Target, the phosphocarrier protein HPr from a Deltaproteobacteria bacterium: MIVEETFEIVNEKGMHARAAGKVVALAKQFESEIYLIKDGNAVDAKSILEMMTLAAAKGSKVTVRAEGRDAQTAVAAIGAVIEDKFGEEA

Starting binder, a nanobody: QVQLVETGGGLVQAGGSLRLSCAASGSIFSIIVVGWFRQAPGKEREFVATIFVDLGVAYYADSVKGRFTISRDNGKNMVYLQMHSLKPEDTAIYYCAAARSPQFLTEEDYDYWGQGTQVTVSS

Predicted structure:
Amino acid sequence: MIVEETFEIVNEKGMHARAAGKVVALAKQFESEIYLIKDGNAVDAKSILEMMTLAAAKGSKVTVRAEGRDAQTAVAAIGAVIEDKFGEEA
Amino acid sequence: QVQLVETGGGLVQAGGSLRLSCAASGSIFSIIVVGWFRQAPGKEREFVATIFVDLGVAYYADSVKGRFTISRDNGKNMVYLQMHSLKPEDTAIYYCAAARSPQFLTEEDYDYWGQGTQVTVSS
């Protein structure tokens, strides 16, 4: 099963190191392969090193793509973290 | 062998607030998510919110976003559902549920269930 959905980065600091770390920790809970895609560049959501290269600032559109039997749940969970500003107040 | 006990239900006026608690005991180290479902009279049980217990990441049904907050307390084995801006349509029996896998969207994803606590919102 392949599921993907596009989300907007809404927190002030964007996808910085702490935000990326939270996404990586969550993505590792799922069996699916998970990628974040921005401007045609795909990074492995389970790799902190790749995630740090994404450079997703506030206002960026990022597509979350998952491939596997838990793909729907994986996209929903990662999307919720993005929409919750990675747990940041602003 | 996980036991879940809900507390904190009761009667509240519309616009009011209530906090539900879910106490977990037993083999809880295998639990990945803890969530809340609710069932109004004559309706099917519906998903409300879930939390990844180790990560603190929360997911909410659209009908409660912005009004409800799920959280957990480190070291107490407690999960809370803080409910604000309650409406009569929030009236239901609220159930705590726990799963050993990261699946959380449907009843079938959950391995353990509490017996429920009644929330009644009067107009």

Residues are numbered sequentially along each chain, without an antibody numbering scheme. The site was a largely nonpolar helical surface bordered by loops. From the binder's CDR2 loop, Phe52 rested on target Leu26, Phe30 and Ala77, Leu55 on Ala25 and Leu26, Val57 on Val81, and Tyr59 on Ala76. From CDR3, Pro102 met target Gln29 and Phe30, Phe104 covered Thr73 and Ala77, and Leu105 touched Gln72, while Gln103 lay against Asp70 and hydrogen-bonded to Thr73.

All structures and binding outcomes here were computed, and none was measured. Each variant was made by mutating the current lead, initially the starting binder, and was compared with it.

Leu55Ser with Pro102Met was predicted to destabilize the complex greatly. The variant could not be placed reliably on the target. Serine would offer little to target Ala25 and Leu26, and methionine replaced a compact ring beside Gln29 and Phe30 with a long, flexible chain. Either mutation could have been responsible.

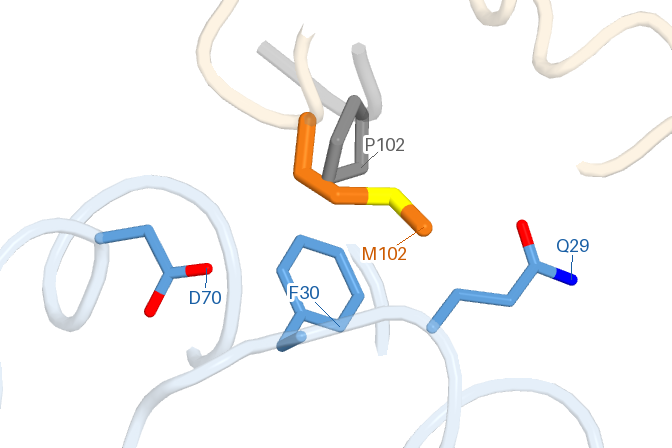
Pro102Met near target Gln29, Phe30 and Asp70, with the old side chain gray, the new one orange and target residues blue. Throughout, dashed lines are the polar contacts of just the one model drawn; a bond that most other predictions lack is treated as absent in the text.

With Tyr59His and Phe104Met, predicted affinity worsened sharply, and no dependable binding arrangement emerged. The original rings had covered target Ala76, Thr73 and Ala77. Such small residues leave a helix surface open to broad side chains, which may explain the cost of changing both rings together.

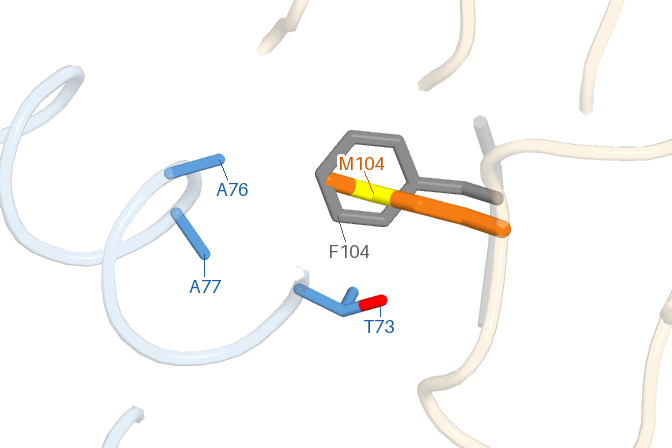
Phe104Met beside target Thr73, Ala76 and Ala77.

When Asp109Glu was made, the binder was expected to bind better. The aspartate in CDR3 had no consistent target contact, whereas glutamate formed a salt bridge with target Arg69. The charge was unchanged, so the extra methylene probably supplied the necessary reach. This variant became the current lead.

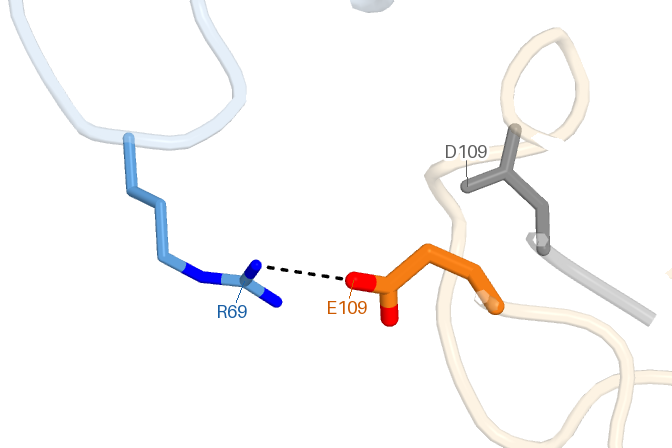
Asp109Glu and target Arg69.

Arg100Glu weakened predicted affinity severely. Neither side chain at this CDR3 position made lasting contact with the target, so the contacts did not explain the result. Reversing the charge may have disturbed the loop's shape or the surrounding electrostatics.

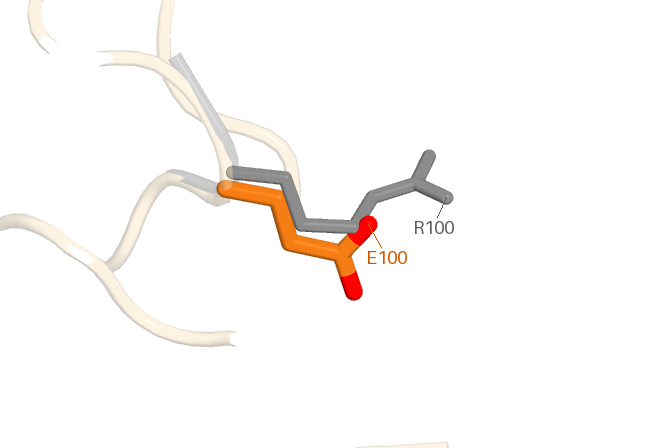
Arg100Glu, with no target residue close enough to be drawn.

Leu55Phe and Gln103Ser in the binder greatly weakened modelled binding, leaving its position uncertain. In the current lead, Leu55 fitted against target Ala25, Leu26 and Gln29, while Gln103 touched Asp70 and hydrogen-bonded to Thr73 and the Arg69 backbone. Serine may have been too short for those bonds, or phenylalanine too bulky for leucine's place.

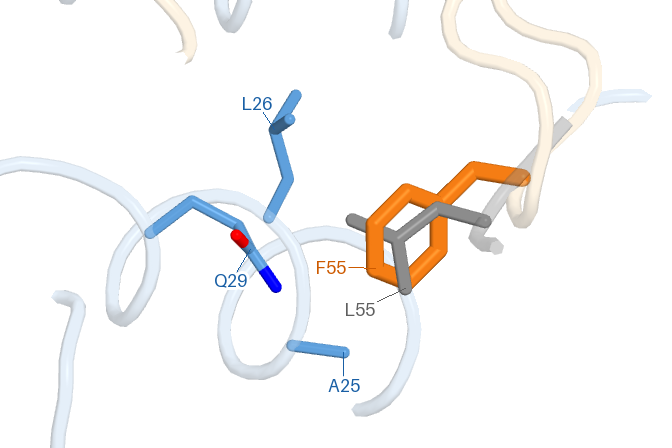
Leu55Phe beside target Ala25, Leu26 and Gln29.

Ile32His with Pro102Tyr brought a predicted loss of affinity. Histidine in CDR1 gave up isoleucine's faint contact with target Gln29. Tyrosine reached target Leu26, Gln29 and Phe30, where proline in the current lead met only Phe30. Binder Val57 and Gln103 gained contacts too, but Phe52, Leu55 and Val57 lost their respective contacts with target Phe30, Ala25 and Leu26. The larger ring may have gained its footing at the expense of CDR2.

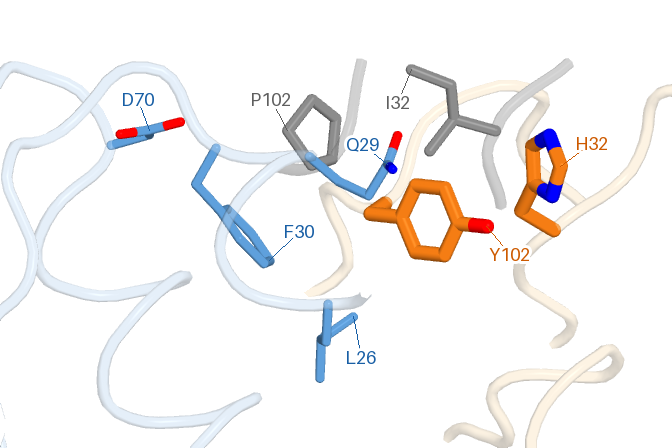
Pro102Tyr and Ile32His with target Leu26, Gln29, Phe30 and Asp70.

The predicted outcome of Gln103Ser with Glu109Gln was a far less stable complex, with no trustworthy docking. Serine again shortened the side chain that had hydrogen-bonded to target Thr73, and neutral glutamine could not keep the salt bridge to Arg69. Both neighboring polar attachments were probably compromised.

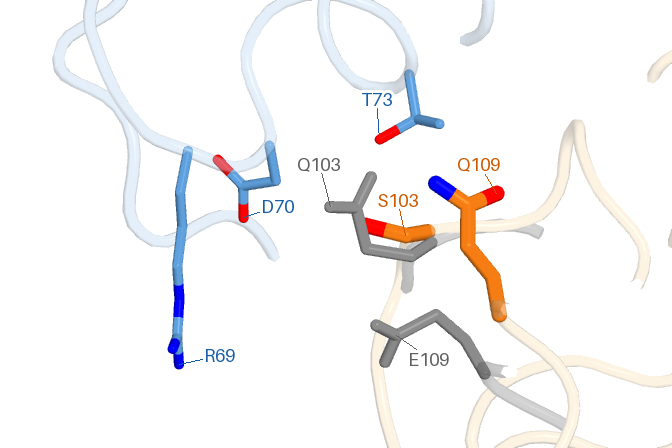
Gln103Ser and Glu109Gln near target Arg69, Asp70 and Thr73.

For Ile32Leu with Gln103Glu, computed affinity improved. Leucine settled against target Gln29, which isoleucine had only grazed. Glutamate kept the Asp70 contact and Thr73 hydrogen bond but lost the bond to the Arg69 backbone, consistent with losing glutamine's amide donor. Leucine's different branching may have helped, although the two effects were not separated. Both mutations entered the current lead.

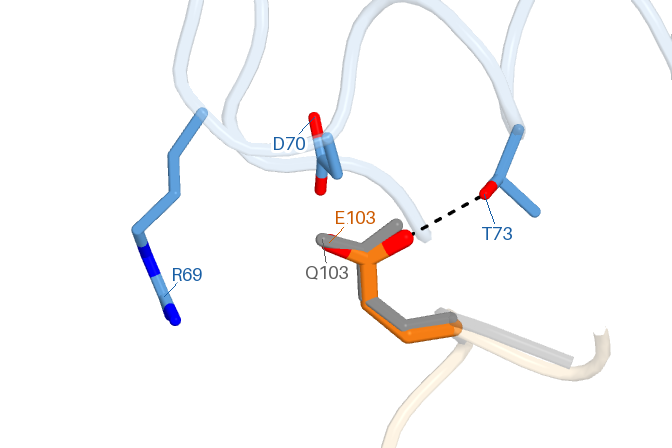
Gln103Glu among target Arg69, Asp70 and Thr73.

With Ile28Thr and Leu32Ile made together, the binder was expected to bind worse. Position 28 had no stable target contact before or after, while restoring isoleucine left position 32 just brushing target Gln29. Binder Phe52 picked up Gln29, but Glu103 now sat close to the like charge of target Asp70. Looser packing and repulsion were plausible causes, though an indirect effect of Thr28 remained possible.

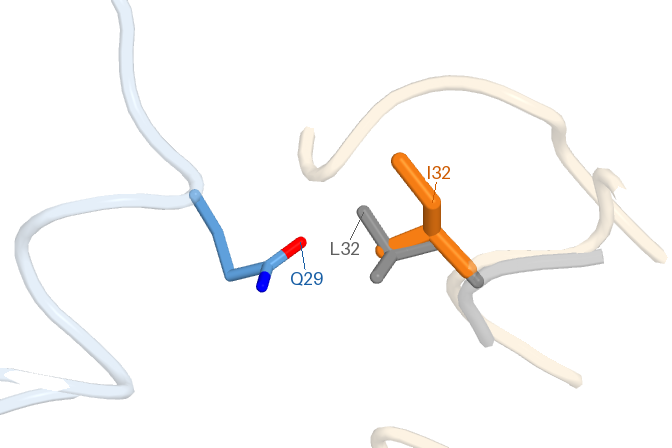
Leu32Ile and target Gln29.

Tyr59Arg with Pro102Thr cut predicted affinity heavily, and the model found no convincing complex. Tyrosine had rested on target Ala76 and proline on Phe30. Introducing a charge and a hydroxyl at these nonpolar contacts may have been costly, as might freeing the backbone that proline restrained.

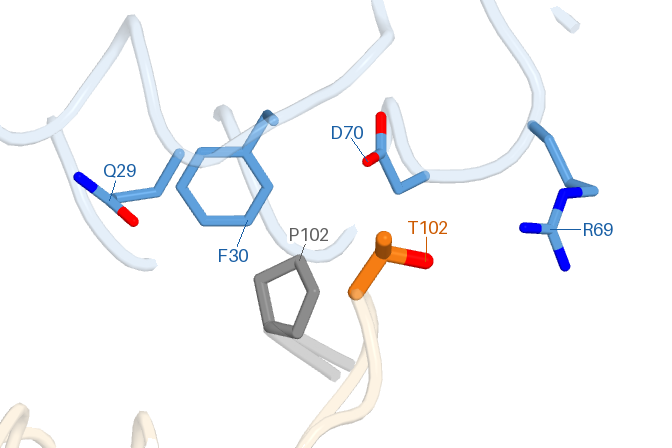
Pro102Thr, laid onto the earlier design's pose, near target Gln29, Phe30, Arg69 and Asp70.

Phe52His and Tyr59Phe in CDR2 weakened computed binding drastically, with no well-defined placement. Phe52 had occupied the hydrophobic patch of target Leu26, Phe30 and Ala77, which would probably suit polar histidine poorly. Tyr59Phe kept the ring that had met target Ala76 and looked milder, but its missing hydroxyl could also have mattered.

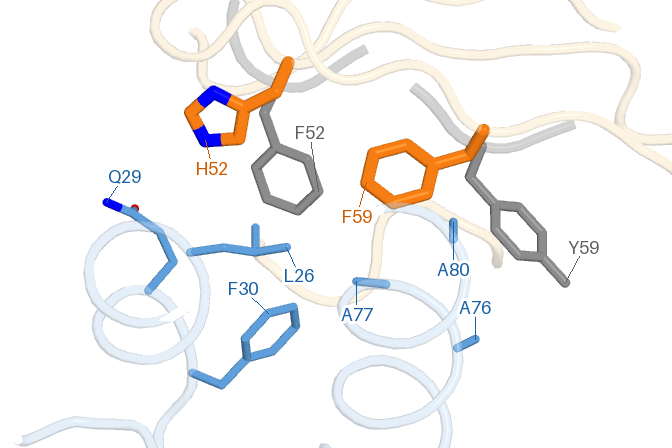
Tyr59Phe and Phe52His with target Leu26, Phe30, Ala76, Ala77 and Ala80.

Tyr59Ser with Phe104Leu signalled a large predicted affinity loss, and the binding geometry was unresolved. The rings over target Ala76, Thr73 and Ala77 were again replaced together. Leucine preserved hydrophobicity but not a flat face, and serine preserved only a hydroxyl, suggesting that at least one ring was important.

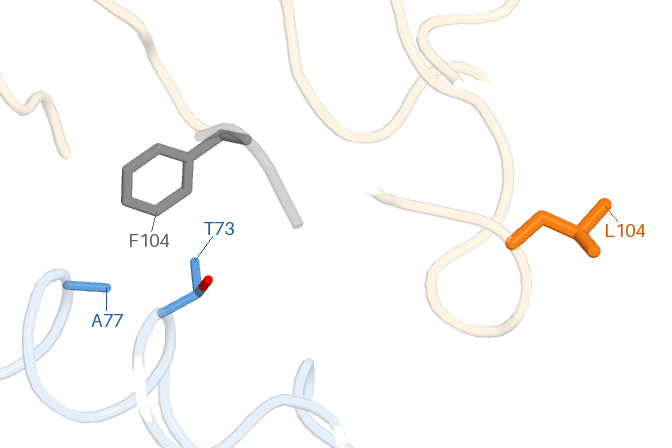
Phe104Leu, laid onto the earlier design's pose, beside target Thr73 and Ala77.

Phe52Ile with Glu103Gln was predicted to destabilize the complex severely and gave no reliable structure for it. Glutamine had already made the target Asp70 and Thr73 contacts in earlier leads, so suspicion fell mainly on position 52. Branched isoleucine probably could not span target Leu26, Phe30 and Ala77 as phenylalanine had.

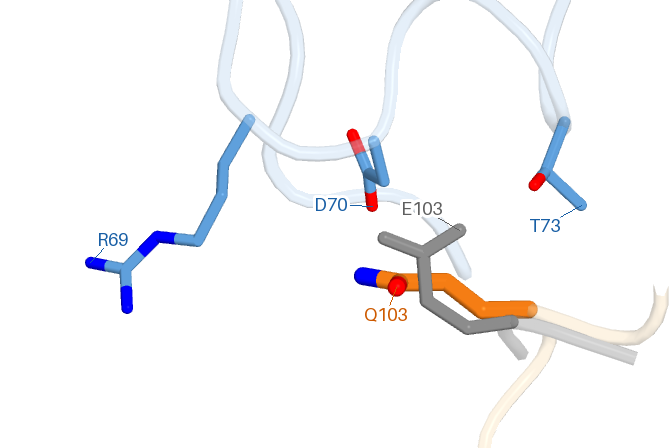
Glu103Gln near target Arg69, Asp70 and Thr73.

With Val57Phe and Pro102Ala, modelled affinity improved. Phenylalanine kept valine's contacts with target Leu26 and Val81 and added Ala77, while alanine met Gln29 as well as Phe30. Binder Tyr59 spread onto target Ala77 and Ala80, Phe52 traded Phe30 for Gln29, and Leu32 lost Gln29. Fuller coverage of the nonpolar surface was a plausible reason, though neither mutation could be credited alone. Both were carried into the current lead.

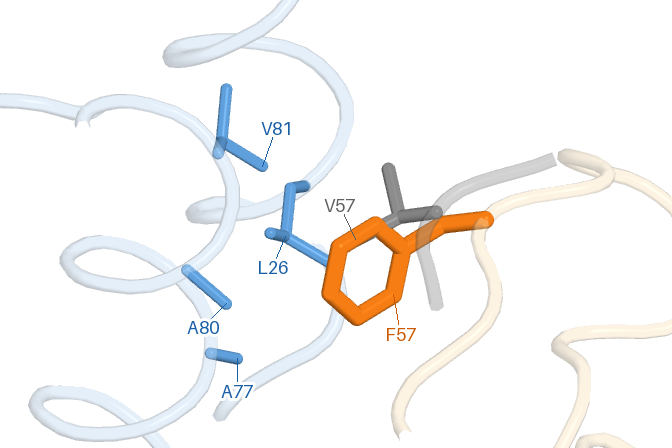
Val57Phe with target Leu26, Ala77, Ala80 and Val81.

Once Phe52Val and Ala102Trp were introduced, the binder was expected to bind far worse, and its orientation became uncertain. Valine would cover less of target Leu26 and Gln29 than phenylalanine had, while tryptophan might crowd alanine's place against Gln29 and Phe30. Added bulk at one position apparently did not make up for its removal nearby.

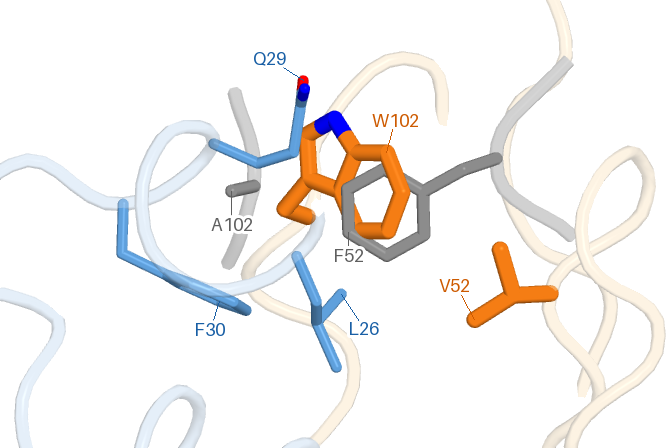
Ala102Trp and Phe52Val beside target Leu26, Gln29 and Phe30.

Phe57Tyr with Tyr59Arg lowered predicted affinity steeply, without yielding a credible complex. Phe57 had lain on target Leu26, Ala77 and Val81, and Tyr59 on Ala76, Ala77 and Ala80. None of those side chains could hydrogen-bond to a new hydroxyl or offset a charge, so burying either was probably unfavorable.

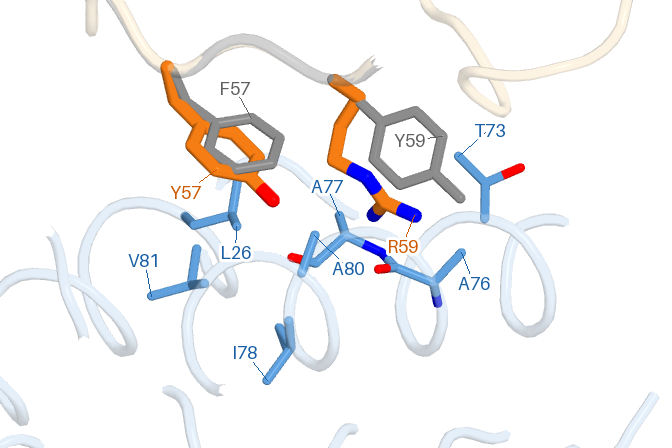
Phe57Tyr and Tyr59Arg, laid onto the earlier design's pose, near target Leu26, Ala76, Ala77, Ala80 and Val81.

Phe52Leu and Glu103His in the binder greatly weakened modelled binding, and no clear binding mode remained. Leucine removed the aromatic face from target Leu26 and Gln29. Histidine's rigid ring may also have been unable to reproduce glutamate's fit against Asp70 and its hydrogen bond to Thr73.

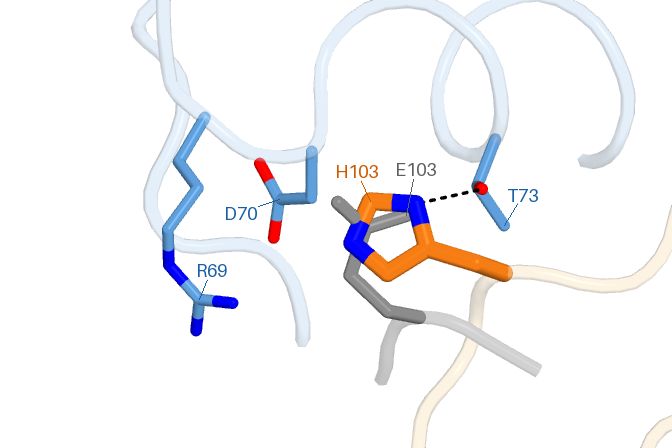
Glu103His near target Arg69, Asp70 and Thr73.

Leu55Gln with Glu103His pointed to a large loss of predicted affinity, again without a secure placement. Glutamine put a polar amide where leucine had met target Ala25, Leu26 and Gln29, and histidine put the Thr73 hydrogen bond at risk. Histidine's recurrence in a poor variant cast doubt on it, but it was never tested alone.

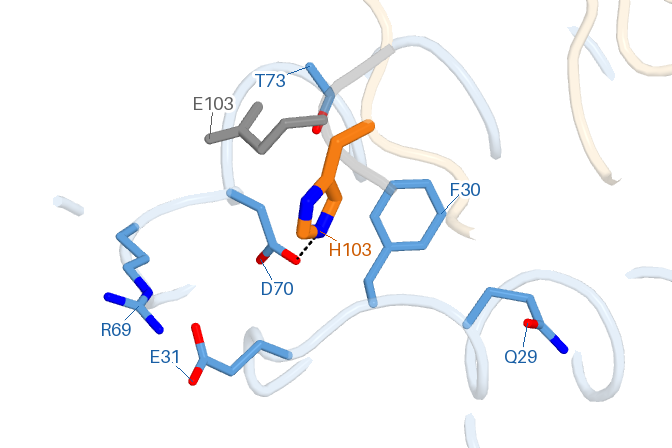
Glu103His with target Gln29, Phe30, Arg69, Asp70 and Thr73.

The best design overall carried Ile32Leu, Val57Phe, Pro102Ala, Gln103Glu and Asp109Glu. It had a confidently modelled interface and was predicted to bind far better than the starting binder.

Its sequence was: QVQLVETGGGLVQAGGSLRLSCAASGSIFSILVVGWFRQAPGKEREFVATIFVDLGFAYYADSVKGRFTISRDNGKNMVYLQMHSLKPEDTAIYYCAAARSAEFLTEEEYDYWGQGTQVTVSS

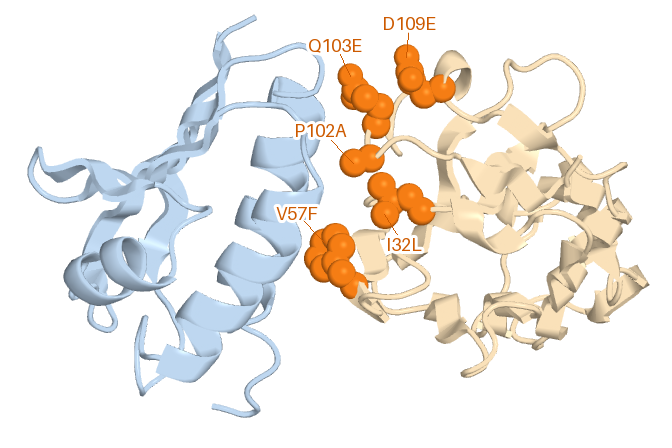
The whole final complex, with the target pale blue, the binder pale orange and side chains that differ from the start as orange spheres.

For this target, the predictions favor broad hydrophobic side chains across the helices. Binder Phe52 covered target Leu26 and Gln29, Phe57 covered Leu26, Ala77 and Val81, Tyr59 covered Ala76, Ala77 and Ala80, and Phe104 covered Thr73 and Ala77. Leucines at binder positions 55 and 105 completed the packing, and a compact alanine or proline at 102 suited target Gln29 and Phe30. Leucine at 32 accompanied a predicted gain, although its contact did not persist.

At the polar edge, the predictions favor reach: glutamate at binder position 109 to pair with target Arg69, and glutamate or glutamine at 103 to hydrogen-bond with Thr73, bearing in mind the nearby negative charge of Asp70. They argue against glutamate in place of binder Arg100, against replacing Phe52, Leu55, Tyr59 or Phe104, against added polarity at 57, against bulky or polar residues at 102, and against serine or histidine at 103. Only Asp109Glu and Arg100Glu were tested singly, so the other preferences remain inferences from paired mutations.